Mutational analysis of an antibody Fv designed against a Bacteroidota family 28 glycosyl transferase

Target sequence: MIFVTVGSQLPFDRFIQAFDELAPELPASQEVIAQVFDMKYEPKHIKTLEYINPGNFKEYISNADLVVSHAGTGTIISVSQLNKPLIVFPRLGELRETRNNHQVDTCLMLEKTCGLQVAYNAAQLKEKIFDFLCGRLPVMEQIPAHASPELLHSLRSFINTGKNLAVGH

Starting Fv, with each chain (H: and L:) numbered sequentially and target residues left unprefixed: VH: QVQLVQSGGGVVQPGRSLKLSCLASGYKLYFKKMNWVKQRPGRGLEWIGRIDAVGSTVHYNQDFKDRFTISRDKSKNTLYLQMNSLRPEDTAVYYCARLSINKFDDWGQGTLVTVSS VL: DIQMTQSPSTLSASVGDRVTITCKASENIQFFVSWYQQKPGKAPKLLIYGADKLETGVPSRFSGSGSGTDFTLTISSLQPDDFATYYCGQAWSLVRTFGQGTKVEVK

Co-folded model of the target and the binder:
Amino acid sequence: MIFVTVGSQLPFDRFIQAFDELAPELPASQEVIAQVFDMKYEPKHIKTLEYINPGNFKEYISNADLVVSHAGTGTIISVSQLNKPLIVFPRLGELRETRNNHQVDTCLMLEKTCGLQVAYNAAQLKEKIFDFLCGRLPVMEQIPAHASPELLHSLRSFINTGKNLAVGH
Amino acid sequence: QVQLVQSGGGVVQPGRSLKLSCLASGYKLYFKKMNWVKQRPGRGLEWIGRIDAVGSTVHYNQDFKDRFTISRDKSKNTLYLQMNSLRPEDTAVYYCARLSINKFDDWGQGTLVTVSS
Amino acid sequence: DIQMTQSPSTLSASVGDRVTITCKASENIQFFVSWYQQKPGKAPKLLIYGADKLETGVPSRFSGSGSGTDFTLTISSLQPDDFATYYCGQAWSLVRTFGQGTKVEVK
């Protein structure tokens, strides 16, 4: 299954809508499960879960064939350590999806240094999802759990789930 | 290493019921789409249905929907096929399988079911 | 349901022959075709996924091609281990369907 996550702190309706609008173009046998938070968008095609406790969250990630995530540093580190395919879709400060552009800055750095696969818009998201389905999506390099503060931005999900350290903005 | 180990087959009379089991090791069935596939002797492959990952949604081939039920037990990591009102044409080898779109297919060894009087 | 039509149904070949098996889908399935090998008394084994991608451990003499509705499995130089039945299957729709099979026999 493809596991989609927006994190546990902020809504991310633009991301969920982009995926939901893509879903009819995917093979009908391709399962997508999206963890959402305080969402006002009403999905038409994808299955959503509003709450996943920290223990189950790790199980979704480790058992997913692909993780598609907001650009939370802690989620990126956790997925990279499992050598699992990952696509990130960053929140934008200019759209008030977050207070600043830390997610975009994290994506730009990790894209260049670790081969992180980033989709900055819906068209790029579609392209990378089809790269995955065709077996052509690169897997990023592992990020050590003790990585530098510039790499660590995800806040509470990693504190709640164990050994991965989050470094605030 | 992933393994799918099947059991529960045998010889049964027409009209009877049988429950096939498929035990997984190496991954959790709850997070995988799992399928049952029928193969009659000397014949091709026929998809019976699939249970989706996470939850209990099942999709069936219409030819089997009325007599066959797919389920799983999360705690036992086991997939089931309940077959009711068995007919001679249900005589086949039955496979449990993970039929992914990308790369990872896994097949059980198959379970022979023989329906005869 | 999407019908998958294989050709030929039976093929006689010798070791070293180039073998070609075709599969036609009743509607556009893009690249979402898999090819399986099955030997008597054994479960099917995945050879090719996504029309042209080799599964891990499959010999390079196996190749797949095609898109849309027309797909081909090729064995470049048939080996003794390759006498088996081959199936195509589509992974596009909710209901999975398979071709009727192609038996590759000793000539």

All structures and effects on binding described here are computed predictions, not experimental measurements.

Step 1. H:F31P/L:K53L is applied to the starting Fv, which is the first baseline. In CDR-H1, H:F31 rests against the helical residues E59, Y60 and N63, while L:K53 in CDR-L2 touches C134 and the like-charged R136. Predicted affinity decreases sharply, and the pair is discarded. The variant cannot be placed reliably on the target. Proline removes an aromatic ring and constrains the backbone, making it a plausible cause, but the mutations are not tested separately.

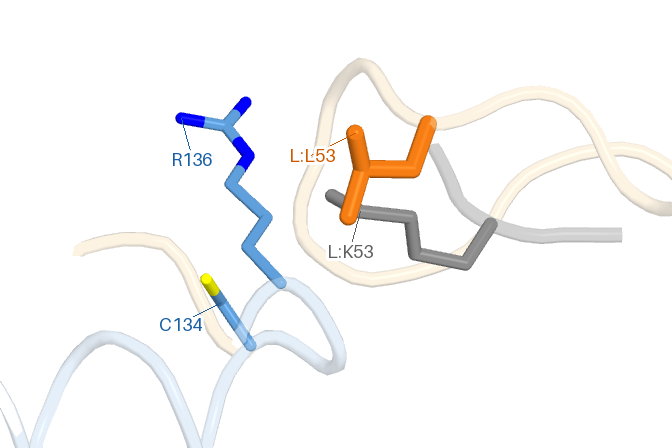
L:K53L beside target C134 and R136, with the old side chain in gray, the new one in orange and target residues in blue. Throughout, dashed lines are the polar contacts of just the one model drawn; the description keeps to bonds found in a majority of the models.

Step 2. In H:N102A/L:A91S, the original CDR-H3 asparagine only grazes L133, and the CDR-L3 alanine hydrogen bonds to S29 through its backbone. The variant is a poorer predicted binder than the baseline. H:A102 contacts F132 and L:S91 keeps the backbone bond, so the contacts offer no clear explanation.

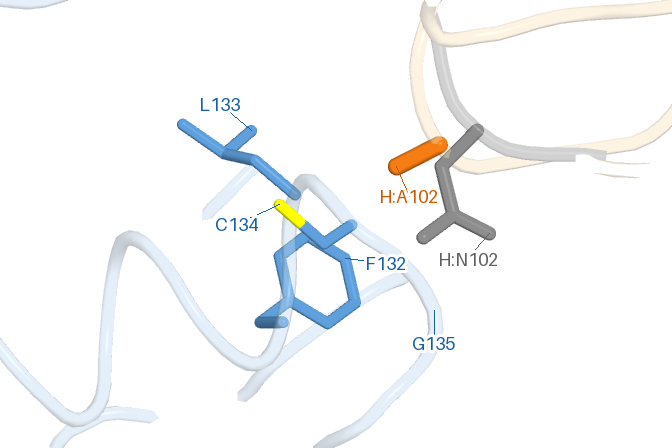
H:N102A with target F132, L133, C134 and G135.

Step 3. H:R98F/H:I101P/L:L94V alters both CDR3 loops. H:R98 has no stable target contact, H:I101 lies against Q30, and L:L94 brushes A28. The combination is predicted to impair binding and is dropped. L:V94 meets A28 and H:D52 gains a salt bridge to K47, but neither H:F98 nor H:P101 engages the target, and L:F32 loses F130. The loss of packing at H:101 may contribute.

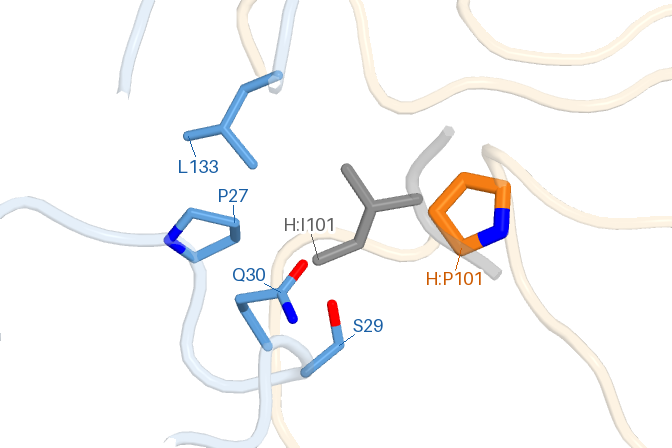
H:I101P with target P27, S29, Q30 and L133.

Step 4. H:I101R alone replaces the CDR-H3 isoleucine that contacts Q30. It is predicted to be severely damaging, and the starting Fv remains the baseline. No reliable binding mode emerges. A long, charged side chain probably fits poorly in a space that accommodates a branched hydrocarbon.

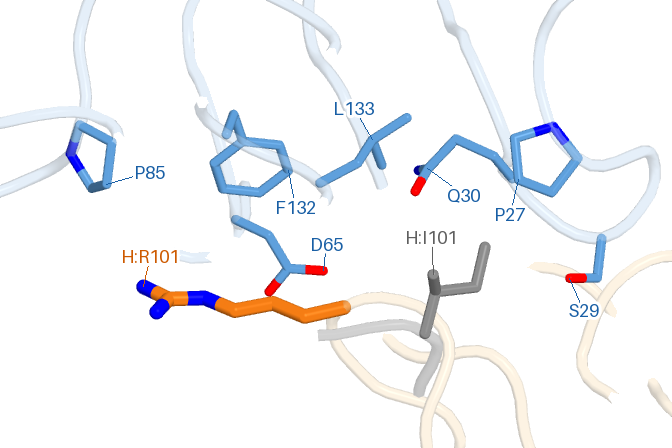
H:I101R, superposed on the earlier design's pose, among target P27, S29, Q30, D65, P85, F132 and L133.

Step 5. H:K32Q changes a CDR-H1 lysine that forms a salt bridge with D65 and a hydrogen bond to the backbone of N63. Predicted affinity increases, and the variant becomes the baseline. H:Q32 only skims N63, and L:K53 no longer rests on R136. The contacts do not account for the gain, although one possibility is that the salt bridge does not repay the cost of stripping water from the lysine.

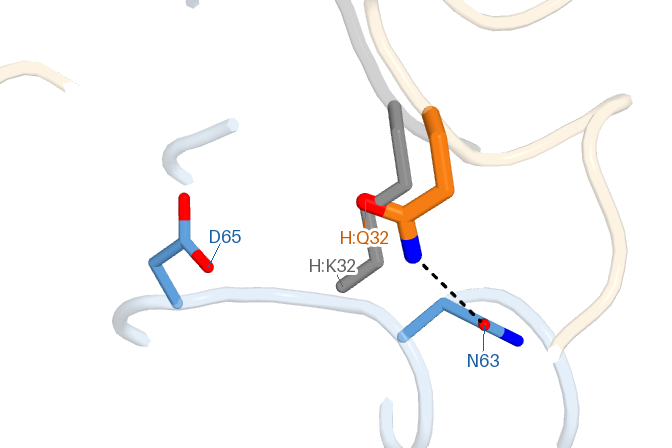
H:K32Q beside target N63 and D65.

Step 6. H:R50F/H:I101V/L:K53N involves CDR-H2, CDR-H3 and CDR-L2. In the baseline, H:R50 hydrogen bonds to the S29 backbone, H:I101 contacts P27, S29 and Q30, and L:K53 lightly touches C134. The set is predicted to be advantageous and is carried forward. H:F50 has no stable target contact, H:V101 sits against P27, Q30 and L133, and L:N53 hydrogen bonds to the C134 backbone. CDR-H1 gains contact with M1 and hydrogen bonds to N63, while H:D52 loses E31 and H:N102 loses a bond to the F132 backbone. A neutral polar group may suit the surroundings of C134 and R136 better than lysine, but the credit cannot be divided.

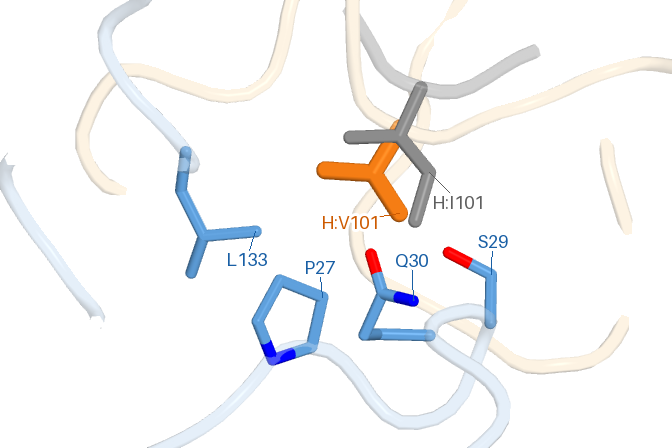
H:I101V with target P27, S29, Q30 and L133.

Step 7. The mutations are H:F31V/H:A53R/L:Y49F. H:F31 covers M1, E59, Y60 and N63, H:A53 in CDR-H2 touches E31 and bonds to K47 through its backbone, and the framework residue L:Y49 lies on G135. Predicted affinity decreases, so the baseline stands. H:R53 contacts I33 and forms a salt bridge with E31, H:D52 pairs with K47, and L:F49 keeps G135. However, H:V31 reaches only Y60 and N63, H:V54 loses Y60, and H:K28 loses its bond to N63. Reduced coverage of this helix may outweigh the new charge pairs.

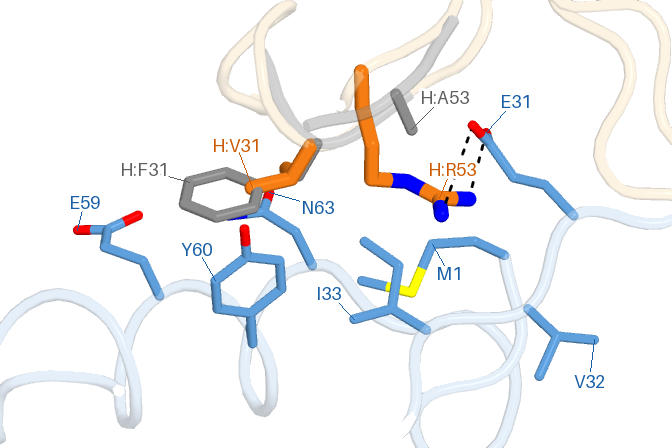
H:A53R and H:F31V with target M1, E31, V32, I33, E59, Y60 and N63.

Step 8. H:N102D puts a negative charge on the CDR-H3 residue that now lies against F132. The result is a much poorer predicted binder and is not kept. H:D102 makes no lasting contact, H:V101 loses Q30 and L133, and H:K28 loses its bond to N63, although L:F31 picks up L133. Since aspartate and asparagine are nearly the same size, the likely cause is a carboxylate placed beside hydrophobic side chains and backbone carbonyls.

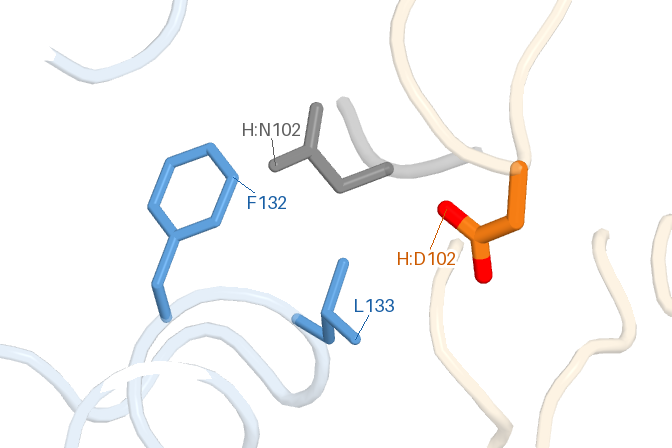
H:N102D beside target F132 and L133.

Step 9. H:G55D/L:N53T changes a CDR-H2 glycine with no stable target contact and the asparagine bonded to the C134 backbone. The pair is predicted to improve binding and enters the baseline. H:D55 and H:D52 both form salt bridges with K47, and L:T53 preserves the bond to C134, while the H:K28 bond to N63 is lost. Charge complementarity at K47 is a reasonable explanation, though threonine may also contribute.

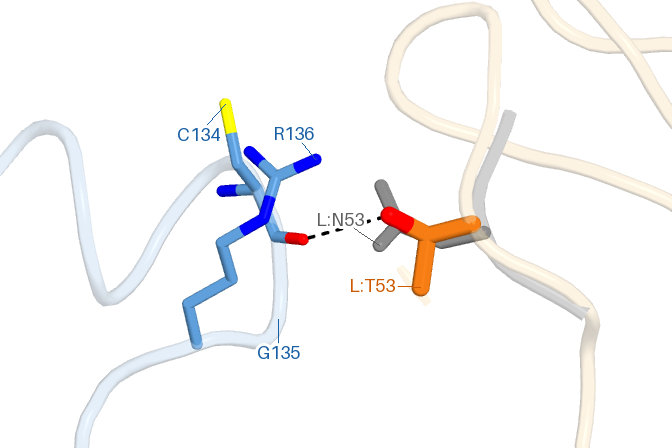
L:N53T with target C134, G135 and R136.

Step 10. In H:F104H/L:D52Q/L:S93L, the original H:F104 in CDR-H3 makes no stable target contact, L:D52 in CDR-L2 has a salt bridge with R136, and L:S93 in CDR-L3 grazes A28 and S29. Predicted affinity decreases substantially, and none of the three is retained. L:Q52 keeps only slight contact with R136, H:H104 and L:L93 add nothing, and H:V54 loses Y60. The broken salt bridge is the most visible cost, but the other mutations could disturb loop conformation.

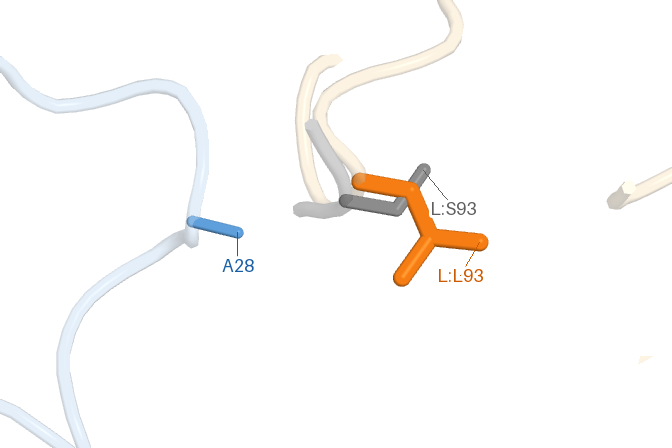
L:S93L beside target A28.

Step 11. H:V101T/H:N102Q/L:F31K replaces the valine seated against P27, Q30 and L133, the asparagine now just touching F132 and L133, and a CDR-L1 phenylalanine without a stable contact. The combination is predicted to be damaging, leaving the baseline unchanged. H:Q102 hydrogen bonds to Q30, but H:T101 makes only glancing contacts and L:K31 brings a positive charge near R136. Looser packing and charge repulsion could each mask a benefit from the glutamine.

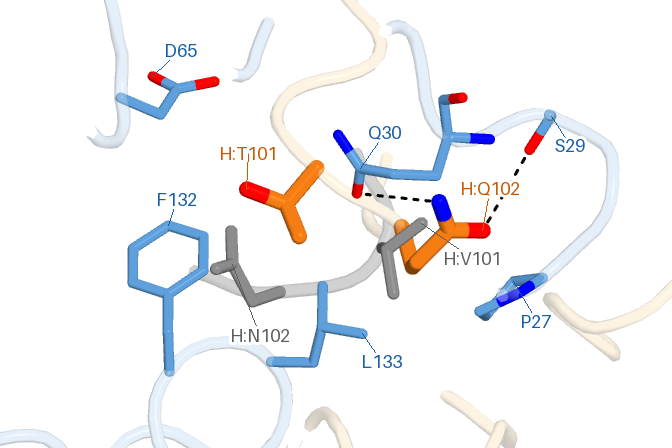
H:V101T and H:N102Q with target P27, S29, Q30, D65, F132 and L133.

Step 12. H:K33Q/H:D52S/H:N102Q spans all three heavy-chain CDRs. H:K33 hydrogen bonds to the S29 backbone and engages E31, H:D52 pairs with K47, and H:N102 brushes F132 and L133. This variant is a better predicted binder and takes over as the baseline. H:Q33 keeps the S29 bond and still touches E31, H:S52 hydrogen bonds to E31, and H:Q102 rests on P27 while bonding to S29 and Q30. H:K28 gains packing against E59, and H:V54 exchanges Y60 for E31. Neutral hydrogen-bonding groups appear to suit this stretch, although the contrast with step 11 shows that H:N102Q does not ensure a gain.

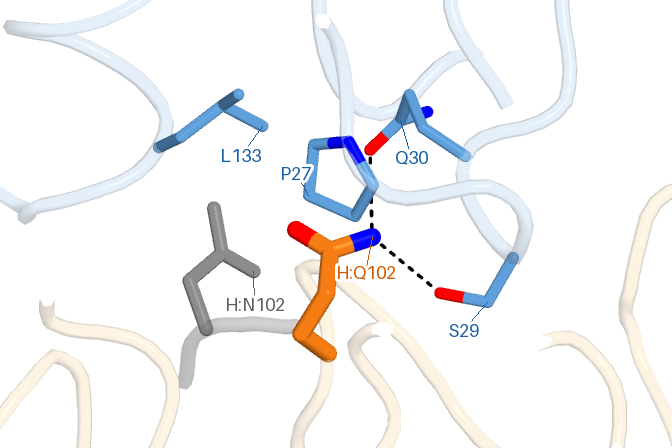
H:N102Q with target P27, S29, Q30 and L133, with the old binder superposed on the new pose.

Step 13. H:Q102F alone replaces the glutamine that contacts P27 and bonds to S29 and Q30. It is predicted to impair binding, and glutamine stays. H:F102 lies against L133 instead, and H:Q33 gains a bond to E31. The ring cannot reproduce the amide's hydrogen bonds, which suggests that they matter more here than added hydrophobic surface.

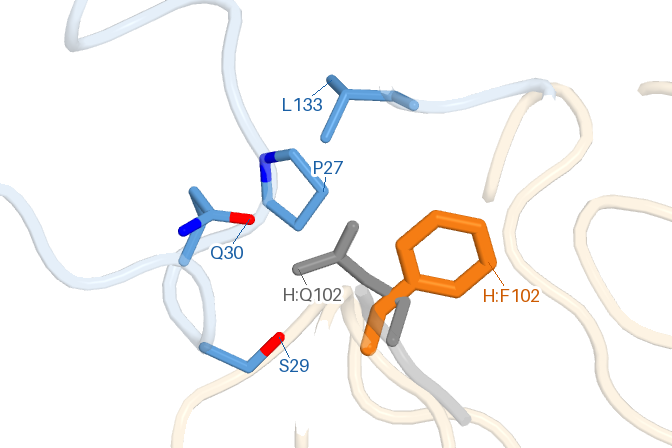
H:Q102F with target P27, S29, Q30 and L133.

Step 14. L:R96Y changes a CDR-L3 arginine in marginal contact with S29. The mutation is predicted to be tolerated, with essentially no change, and is not adopted. L:Y96 sits against S29, and H:Q33 and H:V54 gain hydrogen bonds to E31. These additional contacts bring no apparent predicted benefit.

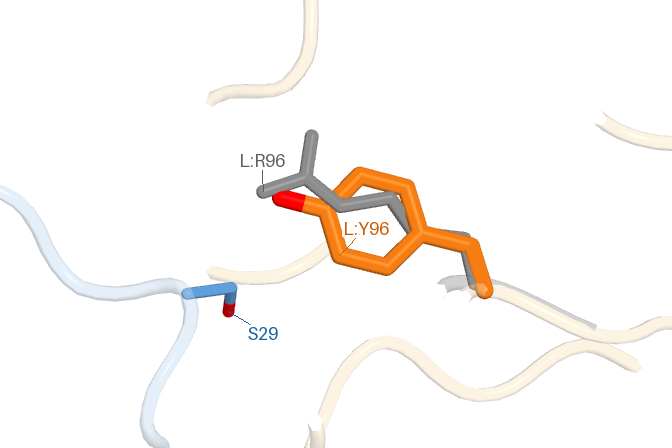
L:R96Y beside target S29.

Step 15. H:S52Y/L:Y49R/L:S93Y replaces the serine bonded to E31, the tyrosine lying on G135, and the serine at the edge of A28 and S29. Predicted affinity decreases markedly, so the baseline is kept. H:Y52 touches E31 without the hydrogen bond, L:R49 only skims G135, and L:Y93 adds no contact. L:W92 gains a backbone bond to S29, but H:F31 loses M1 and H:V54 loses E31. The lost serine bond and aromatic cover may both matter, and, as in step 10, a larger residue at L:93 may crowd its loop.

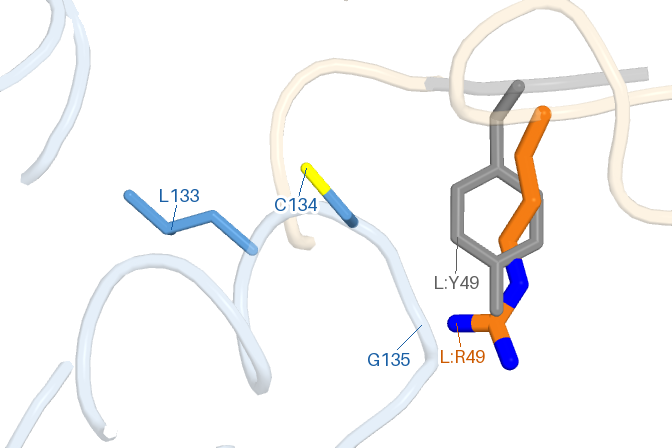
L:Y49R with target L133, C134 and G135.

Step 16. In L:F31N/L:F32Y/L:T53N, the original L:F31 now contacts C134, its CDR-L1 neighbor L:F32 lies against P27, F130 and L133, and L:T53 bonds to the C134 backbone. The variant is a poorer predicted binder and is set aside. L:N53 keeps the bond, but L:N31 only grazes C134, L:Y32 retains just P27, and L:Y49 loses G135. Added polarity probably loosens the fit against this hydrophobic helix.

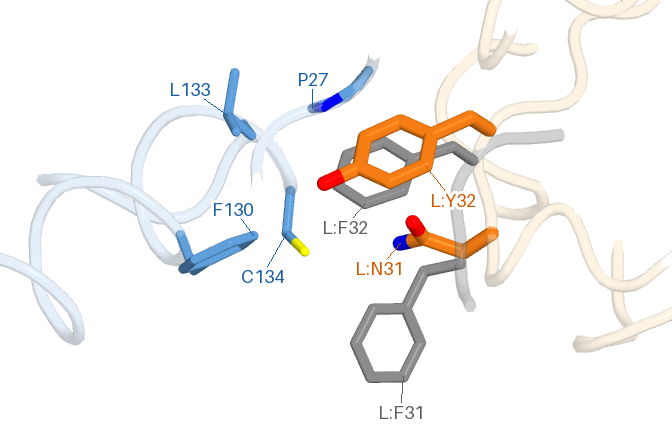
L:F32Y and L:F31N with target P27, F130, L133 and C134.

The best design is that of step 12, a far better predicted binder than the starting Fv, with a confidently modelled interface. It carries H:K32Q/H:K33Q/H:R50F/H:D52S/H:G55D/H:I101V/H:N102Q/L:K53T.

Final sequence: VH: QVQLVQSGGGVVQPGRSLKLSCLASGYKLYFQQMNWVKQRPGRGLEWIGFISAVDSTVHYNQDFKDRFTISRDKSKNTLYLQMNSLRPEDTAVYYCARLSVQKFDDWGQGTLVTVSS VL: DIQMTQSPSTLSASVGDRVTITCKASENIQFFVSWYQQKPGKAPKLLIYGADTLETGVPSRFSGSGSGTDFTLTISSLQPDDFATYYCGQAWSLVRTFGQGTKVEVK

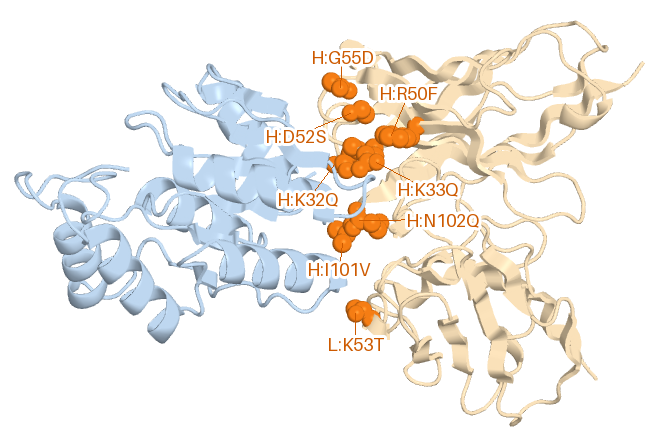
The final complex, with the target in pale blue, the binder in pale orange and side chains that differ from the start as orange spheres.

Along target L26 to E31, the predictions favor neutral hydrogen-bonding side chains: glutamine at H:102 and H:33, and serine at H:52. These accompany backbone bonds from H:A53, L:A91 and L:W92, whose ring also covers L26 and P27. The hydrophobic surface from F130 to G135 appears to prefer a branched nonpolar residue at H:101 and aromatic rings at L:31, L:32 and L:49, with a small polar residue at L:53 bonding to the C134 backbone. H:F31 supplies the broad ring that spans M1, E59, Y60 and N63. Complementary charges seem useful at the margins, with H:K28 near E59, H:D55 near K47 and L:D52 near R136, although glutamine is favored over a salt-bridging lysine at H:32.

Single mutations argue most directly against arginine at H:101 and against aspartate or phenylalanine at H:102. Less certainly, because the evidence comes from combined mutations, the predictions disfavor shrinking H:F31, placing proline or threonine at H:101, enlarging H:S52 or L:S93, making the CDR-L1 phenylalanines more polar, and bringing positive charge close to R136.